The starting design was a helical minibinder of 94 residues, set against a serine/threonine-specific protein phosphatase domain-containing protein from Campylobacterales.

Target sequence: MKHCIVGDVHGEYRSLLNLVAKIPKETRFIFVGDLIDRGSHSAHVIQFVRKHNFKCVRGNHEDMMIEYGTSFVHSVENDEPIEQENKWLKNGGKETLLAYGLVETRGEKLVPHVYIKEFLFQFKDDIEWLKELPLFLELDIRHPSSGRLVVVSHSSIFSVWDIRYKNKYANIFKETVLWHRTEPLDQAKIFNVFGHTPQGYSADIKKHYVNIDTGCYIKGRRGYGILSAYCVESGEVYSSSDIN

Starting binder sequence: SDTAHTIELARMVLPALRAAAERGAELTDAATLVQLAKLVLEDLRPANPPDGREVVRELDRAARRMDRRLRRAVAASGGPSTPRNRRVLNYLRV

Predicted complex (target, then binder):
């Protein structure tokens, strides 16, 4: 059974379906997180991953949806005004709220949908699923070239691999794995597959890591706008077709 | 032992911090590396382990240099007036 690790989807459901169609059916898919935000179909992307029980690590966008989405639910359930600006909304969370049918735009303002409380159920259920996403996954295979343990995370995990279970460092570990864009130095005898930092033209493949984020949501920018998956066993990269 | 493992952490954090300095890492990324370095040093200074003295010295020097660089960058870009700069300063407080 082959293992394909998929880069940041960011709500680009059509690109995801296009990519999956190119990959052999006997394939286990693992997602590097950032399923949501920016693109128009975050809810469909989450449901696709959930429906097929695909493995996924938490990205920084899922972590933002957990925090700010929970606050949004609270405001709606208590008939309080919804927040018009926050870190999540500035980073594409508006598109996720739109994808769930929770809000409409009226000029520059977000307005609750008339049926918001009815649509809120699925949004809340998806937040509970997101809370269960791990910060990293160890695959049950070794990398064929190096024999190294294969580790999937949202961003590079090398600098914090040794503290992954140490409570004293838990906050730094989480921040690093979700948000950092630091150089993936070969510091922890693993093969690390991650995303988070878009790569132009192709995935960045090295002896000890792959960055599989090819900037799917960045449509219309030369060298970007493609969803990619790295197959561990073959070293092959599959890519979505250009979809507008 | 705990001390031996913490020495290994220092040996891993030091090159990451140096790479961030050389390649111009984002301010918040560099600040969290400084924070990690400070936490590691907090454990190692009292223990003063003989086989960790060089890495402790080098890590302390690299962390102090990056701390000063980050504080200057924050000051040059409006000080604590932006959320990014406040976050950087908060990481450096460790």

The binder's first helix laid Leu9 against the target's Ile163 and Tyr169, and Met12 against Gln187 and Ala188. Its second helix ran from Asp29, beside the target's His180, past Leu36 on Tyr169 and Ile172, to Asp43, paired with Lys168. From the fourth helix, Tyr91 hydrogen-bonded to the target's Glu175.

All structures and effects on binding described here were computed, and none has been tested by experiment. Each design was compared with its parent, the best design up to that point.

## Design 1: position 26

With arginine in place of Glu26, predicted affinity increased. This binder loop position had formed a salt bridge with the target's Arg181. The arginine instead lay against Arg181 and hydrogen-bonded to the backbone of Trp179. Arginines can stack despite their like charges, but the contacts alone do not establish why this beat a salt bridge. The design became the parent.

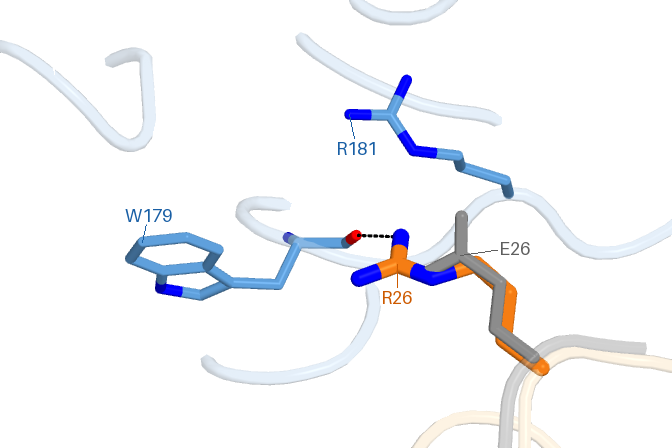
Arginine (orange) in place of Glu26 (gray), with the target's Trp179 and Arg181 (blue). Each close-up shows one of several predicted models, with close polar atoms joined by dashes; only those that persist from model to model count as bonds in the text.

## Design 2: position 23

Histidine in place of Arg23 was predicted to be tolerated, leaving affinity about level. In the first helix, a salt bridge to the target's Glu183 gave way to a hydrogen bond with the same residue, while the binder's Leu36 picked up contact with Ile163. A full positive charge seemed unnecessary here. The parent stayed.

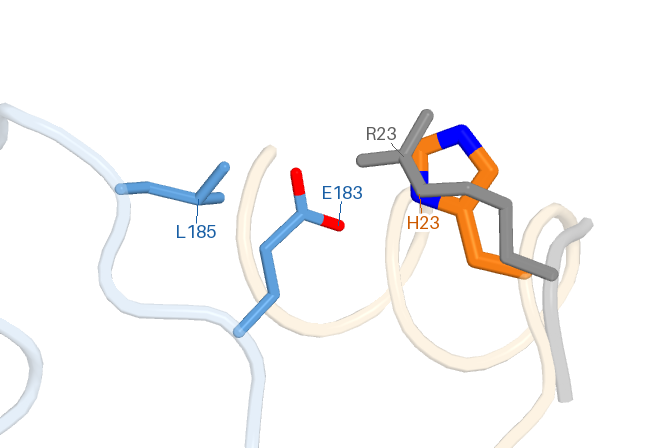
Histidine in place of Arg23, with the target's Glu183 and Leu185.

## Design 3: position 12

Tyrosine in place of Met12 was computed to be strongly unfavorable. Methionine had rested against the target's Gln187 and shared a backbone hydrogen bond with it. The variant could not be placed reliably on the target, so its contacts are unknown. A rigid ring may have fitted poorly where a flexible chain had sat. The change was dropped.

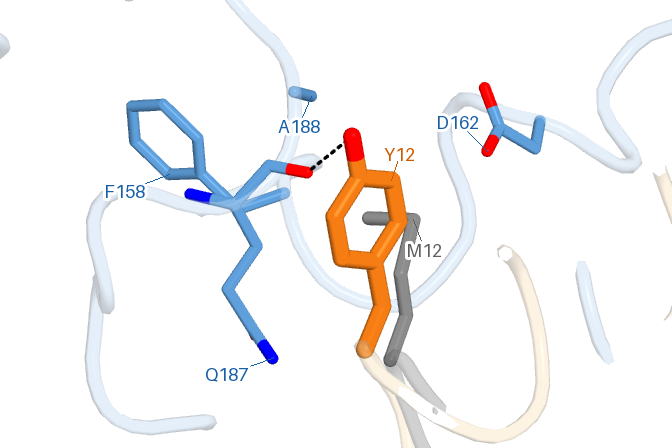
Tyrosine in place of Met12, with the target's Phe158, Asp162, Gln187 and Ala188.

## Design 4: position 9

Histidine in place of Leu9 increased predicted affinity greatly. Leucine had only packed against the target's Ile163 and Tyr169. Histidine kept Ile163, met Asp162 and hydrogen-bonded to the backbone of Ser159, probably suiting this partly polar site because its ring can both pack and bond.

Along the same helix, the binder's Glu8 gained a salt bridge to Lys189 and Met12 reached Phe158. Some contacts went, including the Met12 backbone bond and the Arg23 salt bridge. This became the parent.

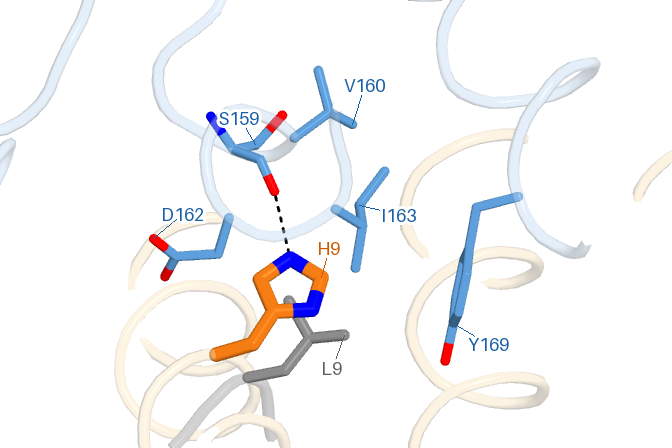
Histidine in place of Leu9, with the target's Ser159, Val160, Asp162, Ile163 and Tyr169.

## Design 5: position 1

Glycine in place of Ser1 was predicted to be very damaging. Neither residue held a steady contact with the target, and the binder's Glu8 merely lost its packing against Lys189, so the contacts explain little. Serine often caps the start of a helix, and losing that support is one possible cause. The serine was retained.

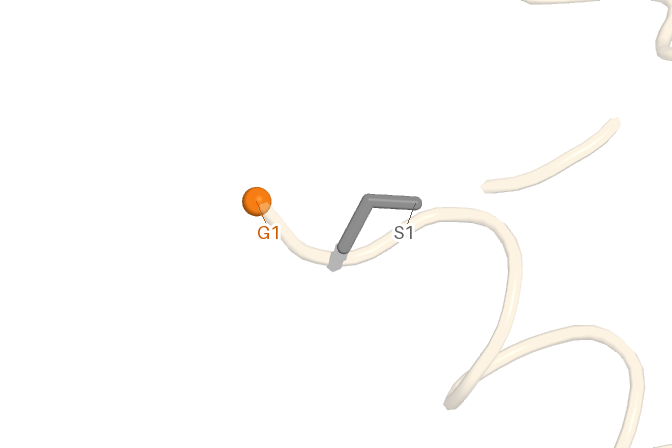
Glycine in place of Ser1, with the old binder laid onto the new pose and no target residue near enough to draw.

## Design 6: positions 26, 29 and 36

Alanine in place of Arg26, serine in place of Asp29 and alanine in place of Leu36 together decreased predicted affinity sharply. In the parent, Arg26 had touched the target's Arg181, Asp29 had engaged His180 and the Arg181 backbone, and Leu36 had covered Ser159, Tyr169 and Ile172. No dependable binding arrangement emerged with all three shortened. The loss could not be assigned to any one change, and the set was discarded.

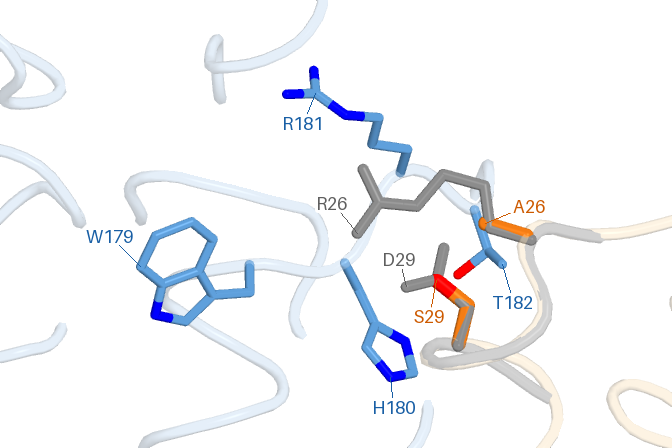
Serine in place of Asp29 and alanine in place of Arg26, laid onto the parent's pose beside the target's Trp179, His180, Arg181 and Thr182.

## Design 7: position 2

Valine in place of Asp2 was computed to be highly unfavorable. The aspartate had formed a salt bridge with the target's Lys166, whereas valine found no lasting partner, and the binder's Glu8 stopped packing against Lys189. Aspartate also suits a helix's first turn better than valine, so both charge pairing and helix stability may have suffered. The parent was unchanged.

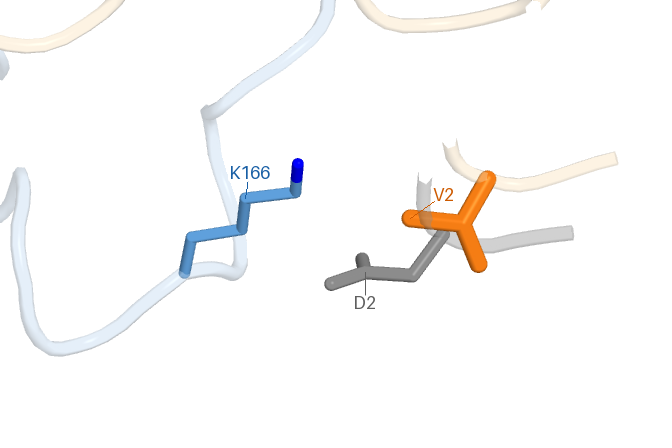
Valine in place of Asp2, with the target's Lys166.

## Design 8: position 36

Predicted affinity decreased steeply with methionine in place of Leu36. Methionine still touched the target's Tyr169 and Ile172 but exchanged Ser159 for Val160. The binder's His9 lost its bond to Ser159 and Glu8 lost Lys189, while the earlier Met12 backbone bond and Arg23 salt bridge returned. Leucine's branched shape may have helped seat the neighboring first helix, and it was kept.

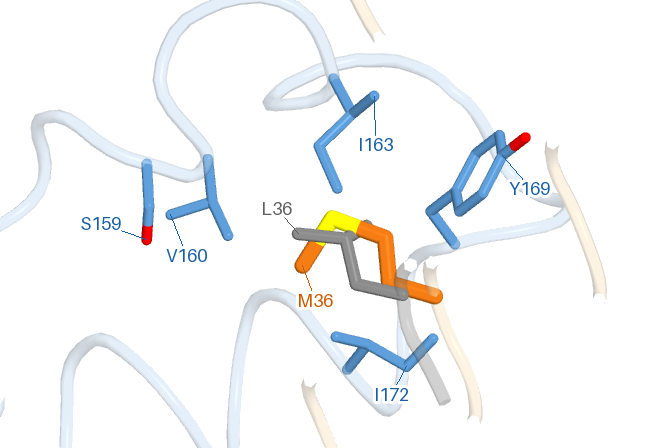
Methionine in place of Leu36, with the target's Ser159, Val160, Ile163, Tyr169 and Ile172.

## Design 9: positions 8, 26 and 40

Aspartate in place of Glu8, tryptophan in place of Arg26 and tyrosine in place of Val40 were jointly predicted to be severely damaging. The original residues had, respectively, paired with the target's Lys189, leaned on Arg181 and grazed Tyr169. The variant's placement was too uncertain to read. A shorter acid or either bulky ring could have been responsible, and none was carried forward.

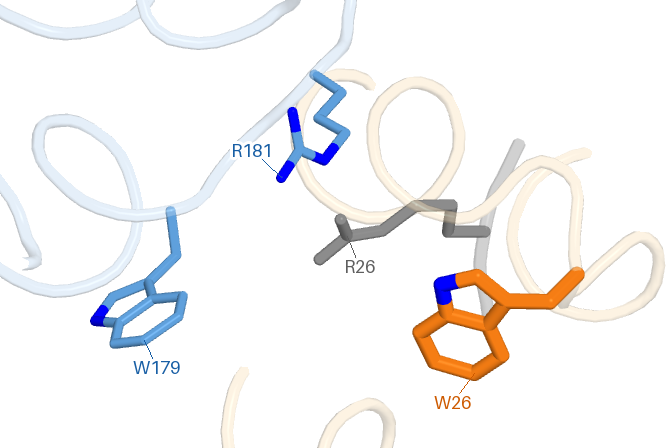
Tryptophan in place of Arg26, laid onto the parent's pose beside the target's Trp179 and Arg181.

## Design 10: positions 12, 15 and 32

Leucine in place of Met12, leucine in place of Pro15 and methionine in place of Thr32 were computed to be favorable as a group. Leu12 kept the target's Phe158 and Gln187, and position 15 moved from Leu185 to Gln187. Met32 gave up threonine's hydrogen bond to His180 but spread across Ile172, Trp179 and His180. Elsewhere, the binder's Leu36 gained Val160 and Leu39 formed a backbone hydrogen bond with Lys168, though Leu33 left His180.

Broader nonpolar packing and removal of a proline from a helix could both have helped, but their shares could not be separated. All three changes entered the new parent.

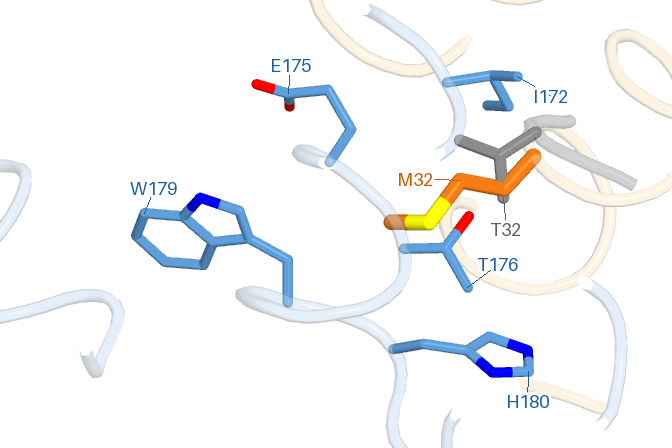
Methionine in place of Thr32, with the target's Ile172, Glu175, Thr176, Trp179 and His180.

## Design 11: position 26

Alanine in place of Arg26 left predicted affinity essentially unchanged. Contact with the target's Arg181 vanished, along with the like-charge pairing, and the binder's Asp29 lost a hydrogen bond to Thr182. Arginine was thus dispensable in this parent. The gain in design 1 may have owed more to removing glutamate, although the backgrounds differed. Arg26 remained.

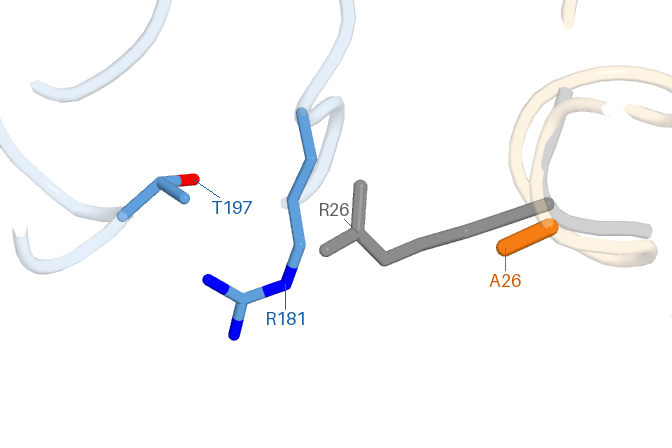
Alanine in place of Arg26, with the target's Arg181 and Thr197.

## Design 12: position 91

Tryptophan in place of Tyr91 was predicted to be tolerated, with no clear gain. The larger ring lost the hydrogen bond to the target's Glu175 but packed against both that residue and Ile172. The binder's Met32 also traded Trp179 for Glu175. Added packing may have offset the missing bond. The parent kept its tyrosine.

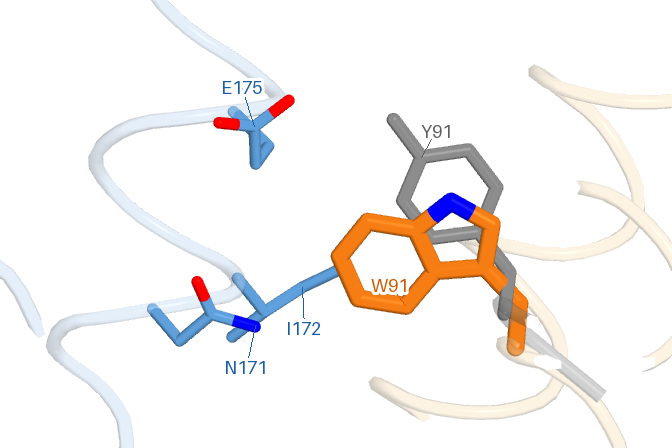
Tryptophan in place of Tyr91, with the target's Asn171, Ile172 and Glu175.

## Design 13: position 29

Histidine in place of Asp29 brought a large decrease in predicted affinity. Aspartate had nestled against the target's His180 and Arg181, hydrogen-bonding to the Arg181 backbone and to Thr182. Histidine made no stable contact, and the binder shifted, separating Met32 from the target's Trp179 and Leu36 from Val160. A compact, negative hydrogen-bond acceptor appeared to suit this loop. The change was not kept.

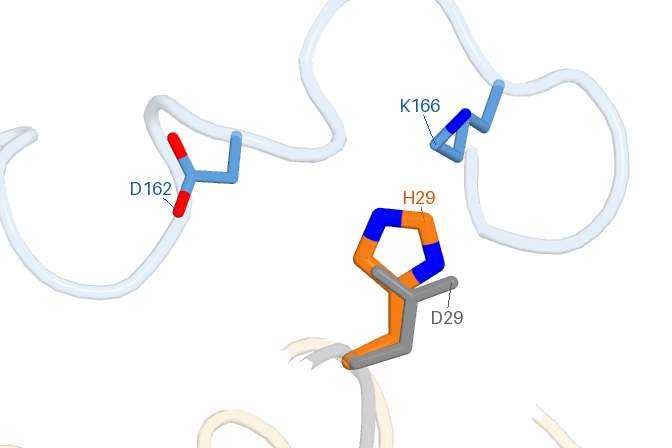
Histidine in place of Asp29, with the old binder laid onto the new pose and the target's Asp162 and Lys166 drawn.

## Design 14: position 12

Isoleucine in place of Leu12 was computed to be about neutral. It preserved contact with the target's Phe158 and Gln187 and added Ala188, while the binder's Glu8 salt bridge and the Met32 contact with Trp179 were among the losses. Given the earlier tyrosine result, the site seemed to accept medium aliphatic chains more readily than an aromatic ring. Leucine stayed.

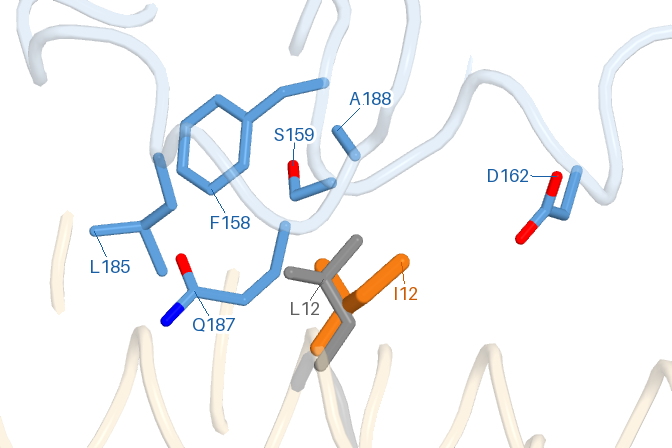
Isoleucine in place of Leu12, with the target's Phe158, Ser159, Asp162, Leu185, Gln187 and Ala188.

## Design 15: positions 9, 29 and 43

Arginine in place of His9, glutamine in place of Asp29 and glutamate in place of Asp43 were together predicted to be heavily damaging. The binder adopted a different pose. Position 9 left the target's Ser159, Asp162 and Ile163 for Glu175, Thr176 and His180. Position 29 left the His180 loop and only brushed Lys166 and Tyr169, while position 43 swapped Lys168 and Tyr169 for Thr182. Altering several polar anchors at once probably removed what had oriented the binder. The parent stood.

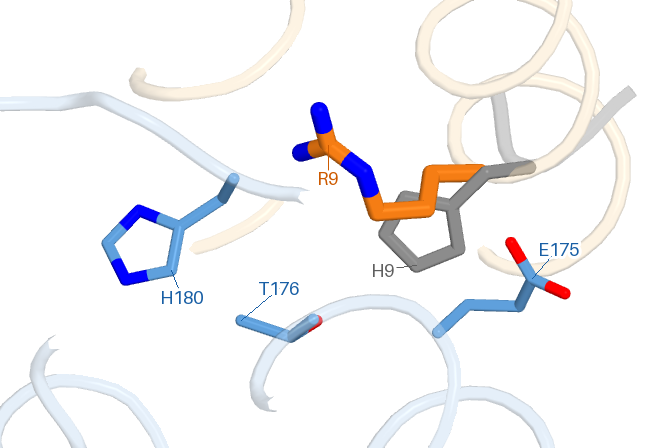
Arginine in place of His9, with the old binder laid onto the new pose and the target's Glu175, Thr176 and His180 drawn.

## Design 16: position 36

Phenylalanine in place of Leu36 decreased predicted affinity markedly. Leucine had fitted among the target's Ser159, Val160, Tyr169 and Ile172, and the variant yielded no trustworthy model of the complex. Since methionine had also fared badly, the site apparently selected for shape as well as hydrophobicity. Leu36 was retained.

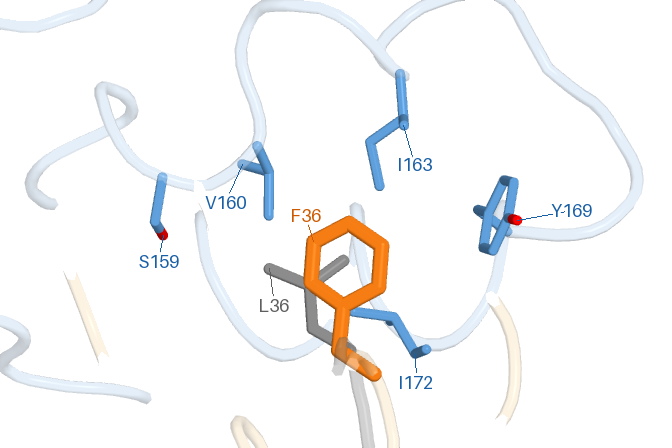
Phenylalanine in place of Leu36, with the target's Ser159, Val160, Ile163, Tyr169 and Ile172.

## Design 17: position 43

On its own, glutamate in place of Asp43 was predicted to be tolerated, with affinity much as before. The longer acid kept the hydrogen bond to the target's Tyr169 and moved its salt bridge from Lys168 to Lys166. The binder's Thr6 gained a bond to Lys166, while Glu8 and Glu42 lost their salt bridges. Having two lysines nearby probably allowed either length, which pointed to the other changes as likelier causes in design 15. The parent was kept.

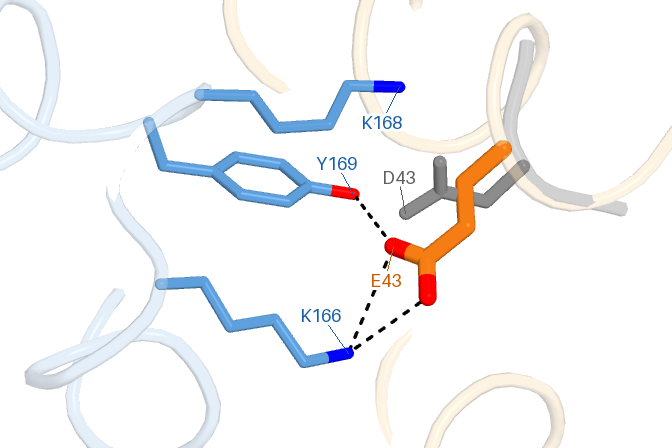
Glutamate in place of Asp43, with the target's Lys166, Lys168 and Tyr169.

## Design 18: position 29

Tyrosine in place of Asp29 was computed to be very unfavorable. Where aspartate had engaged the target's His180, Arg181 and Thr182, the variant gave no reliable pose to inspect. As with histidine, a bulky ring lacking negative charge was probably a poor substitute. The change was discarded.

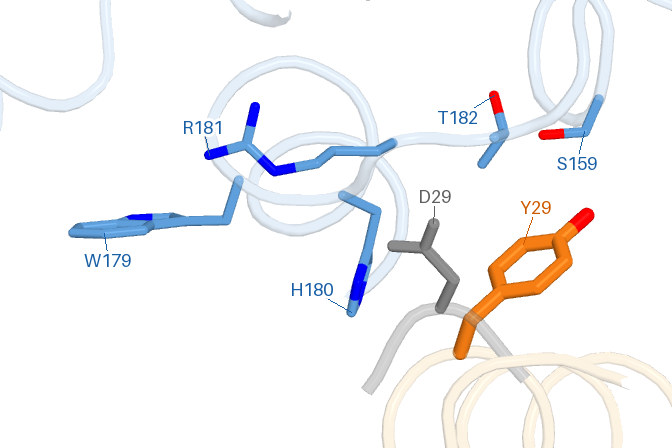
Tyrosine in place of Asp29, with the target's Ser159, Trp179, His180, Arg181 and Thr182.

## The best design and what the target favored

Design 10 was the best overall, with a confidently modeled interface and far higher predicted affinity than the start. It carried His9, Leu12, Leu15, Arg26 and Met32.

Final binder sequence: SDTAHTIEHARLVLLALRAAAERGARLTDAAMLVQLAKLVLEDLRPANPPDGREVVRELDRAARRMDRRLRRAVAASGGPSTPRNRRVLNYLRV

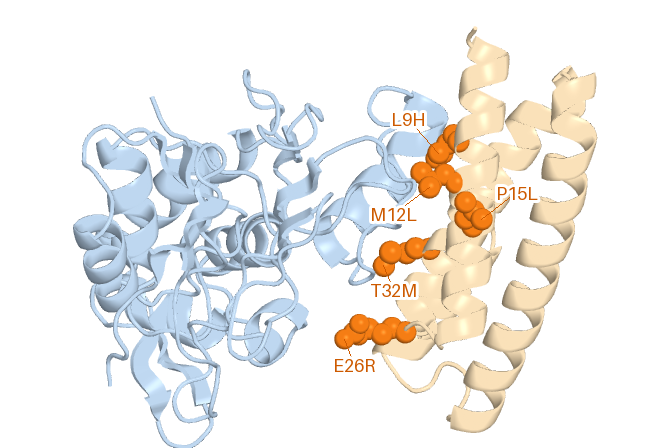
The final complex, with the target in pale blue, the binder in pale orange and side chains that differ from the start as orange spheres.

The predictions favored a nonpolar center flanked by polar anchors. At the center, binder position 36 needed leucine against the target's Val160, Tyr169 and Ile172, and position 12 suited leucine or isoleucine beside Phe158. Met32 and Leu15 added contacts, though they were supported only as part of a group. The clearest anchors were histidine at 9, bonded to the target's Ser159 backbone, and aspartate at 29, against the loop from His180 to Thr182.

There was more freedom at the binder's edges: either acid at 43, tyrosine or tryptophan at 91, arginine or histidine at 23, and arginine or alanine at 26, where glutamate had done worse than arginine. The predictions argued against the aromatic rings tried at 12, 29 and 36, methionine at 36, and glycine or valine in place of Ser1 and Asp2, respectively, at the start of the first helix.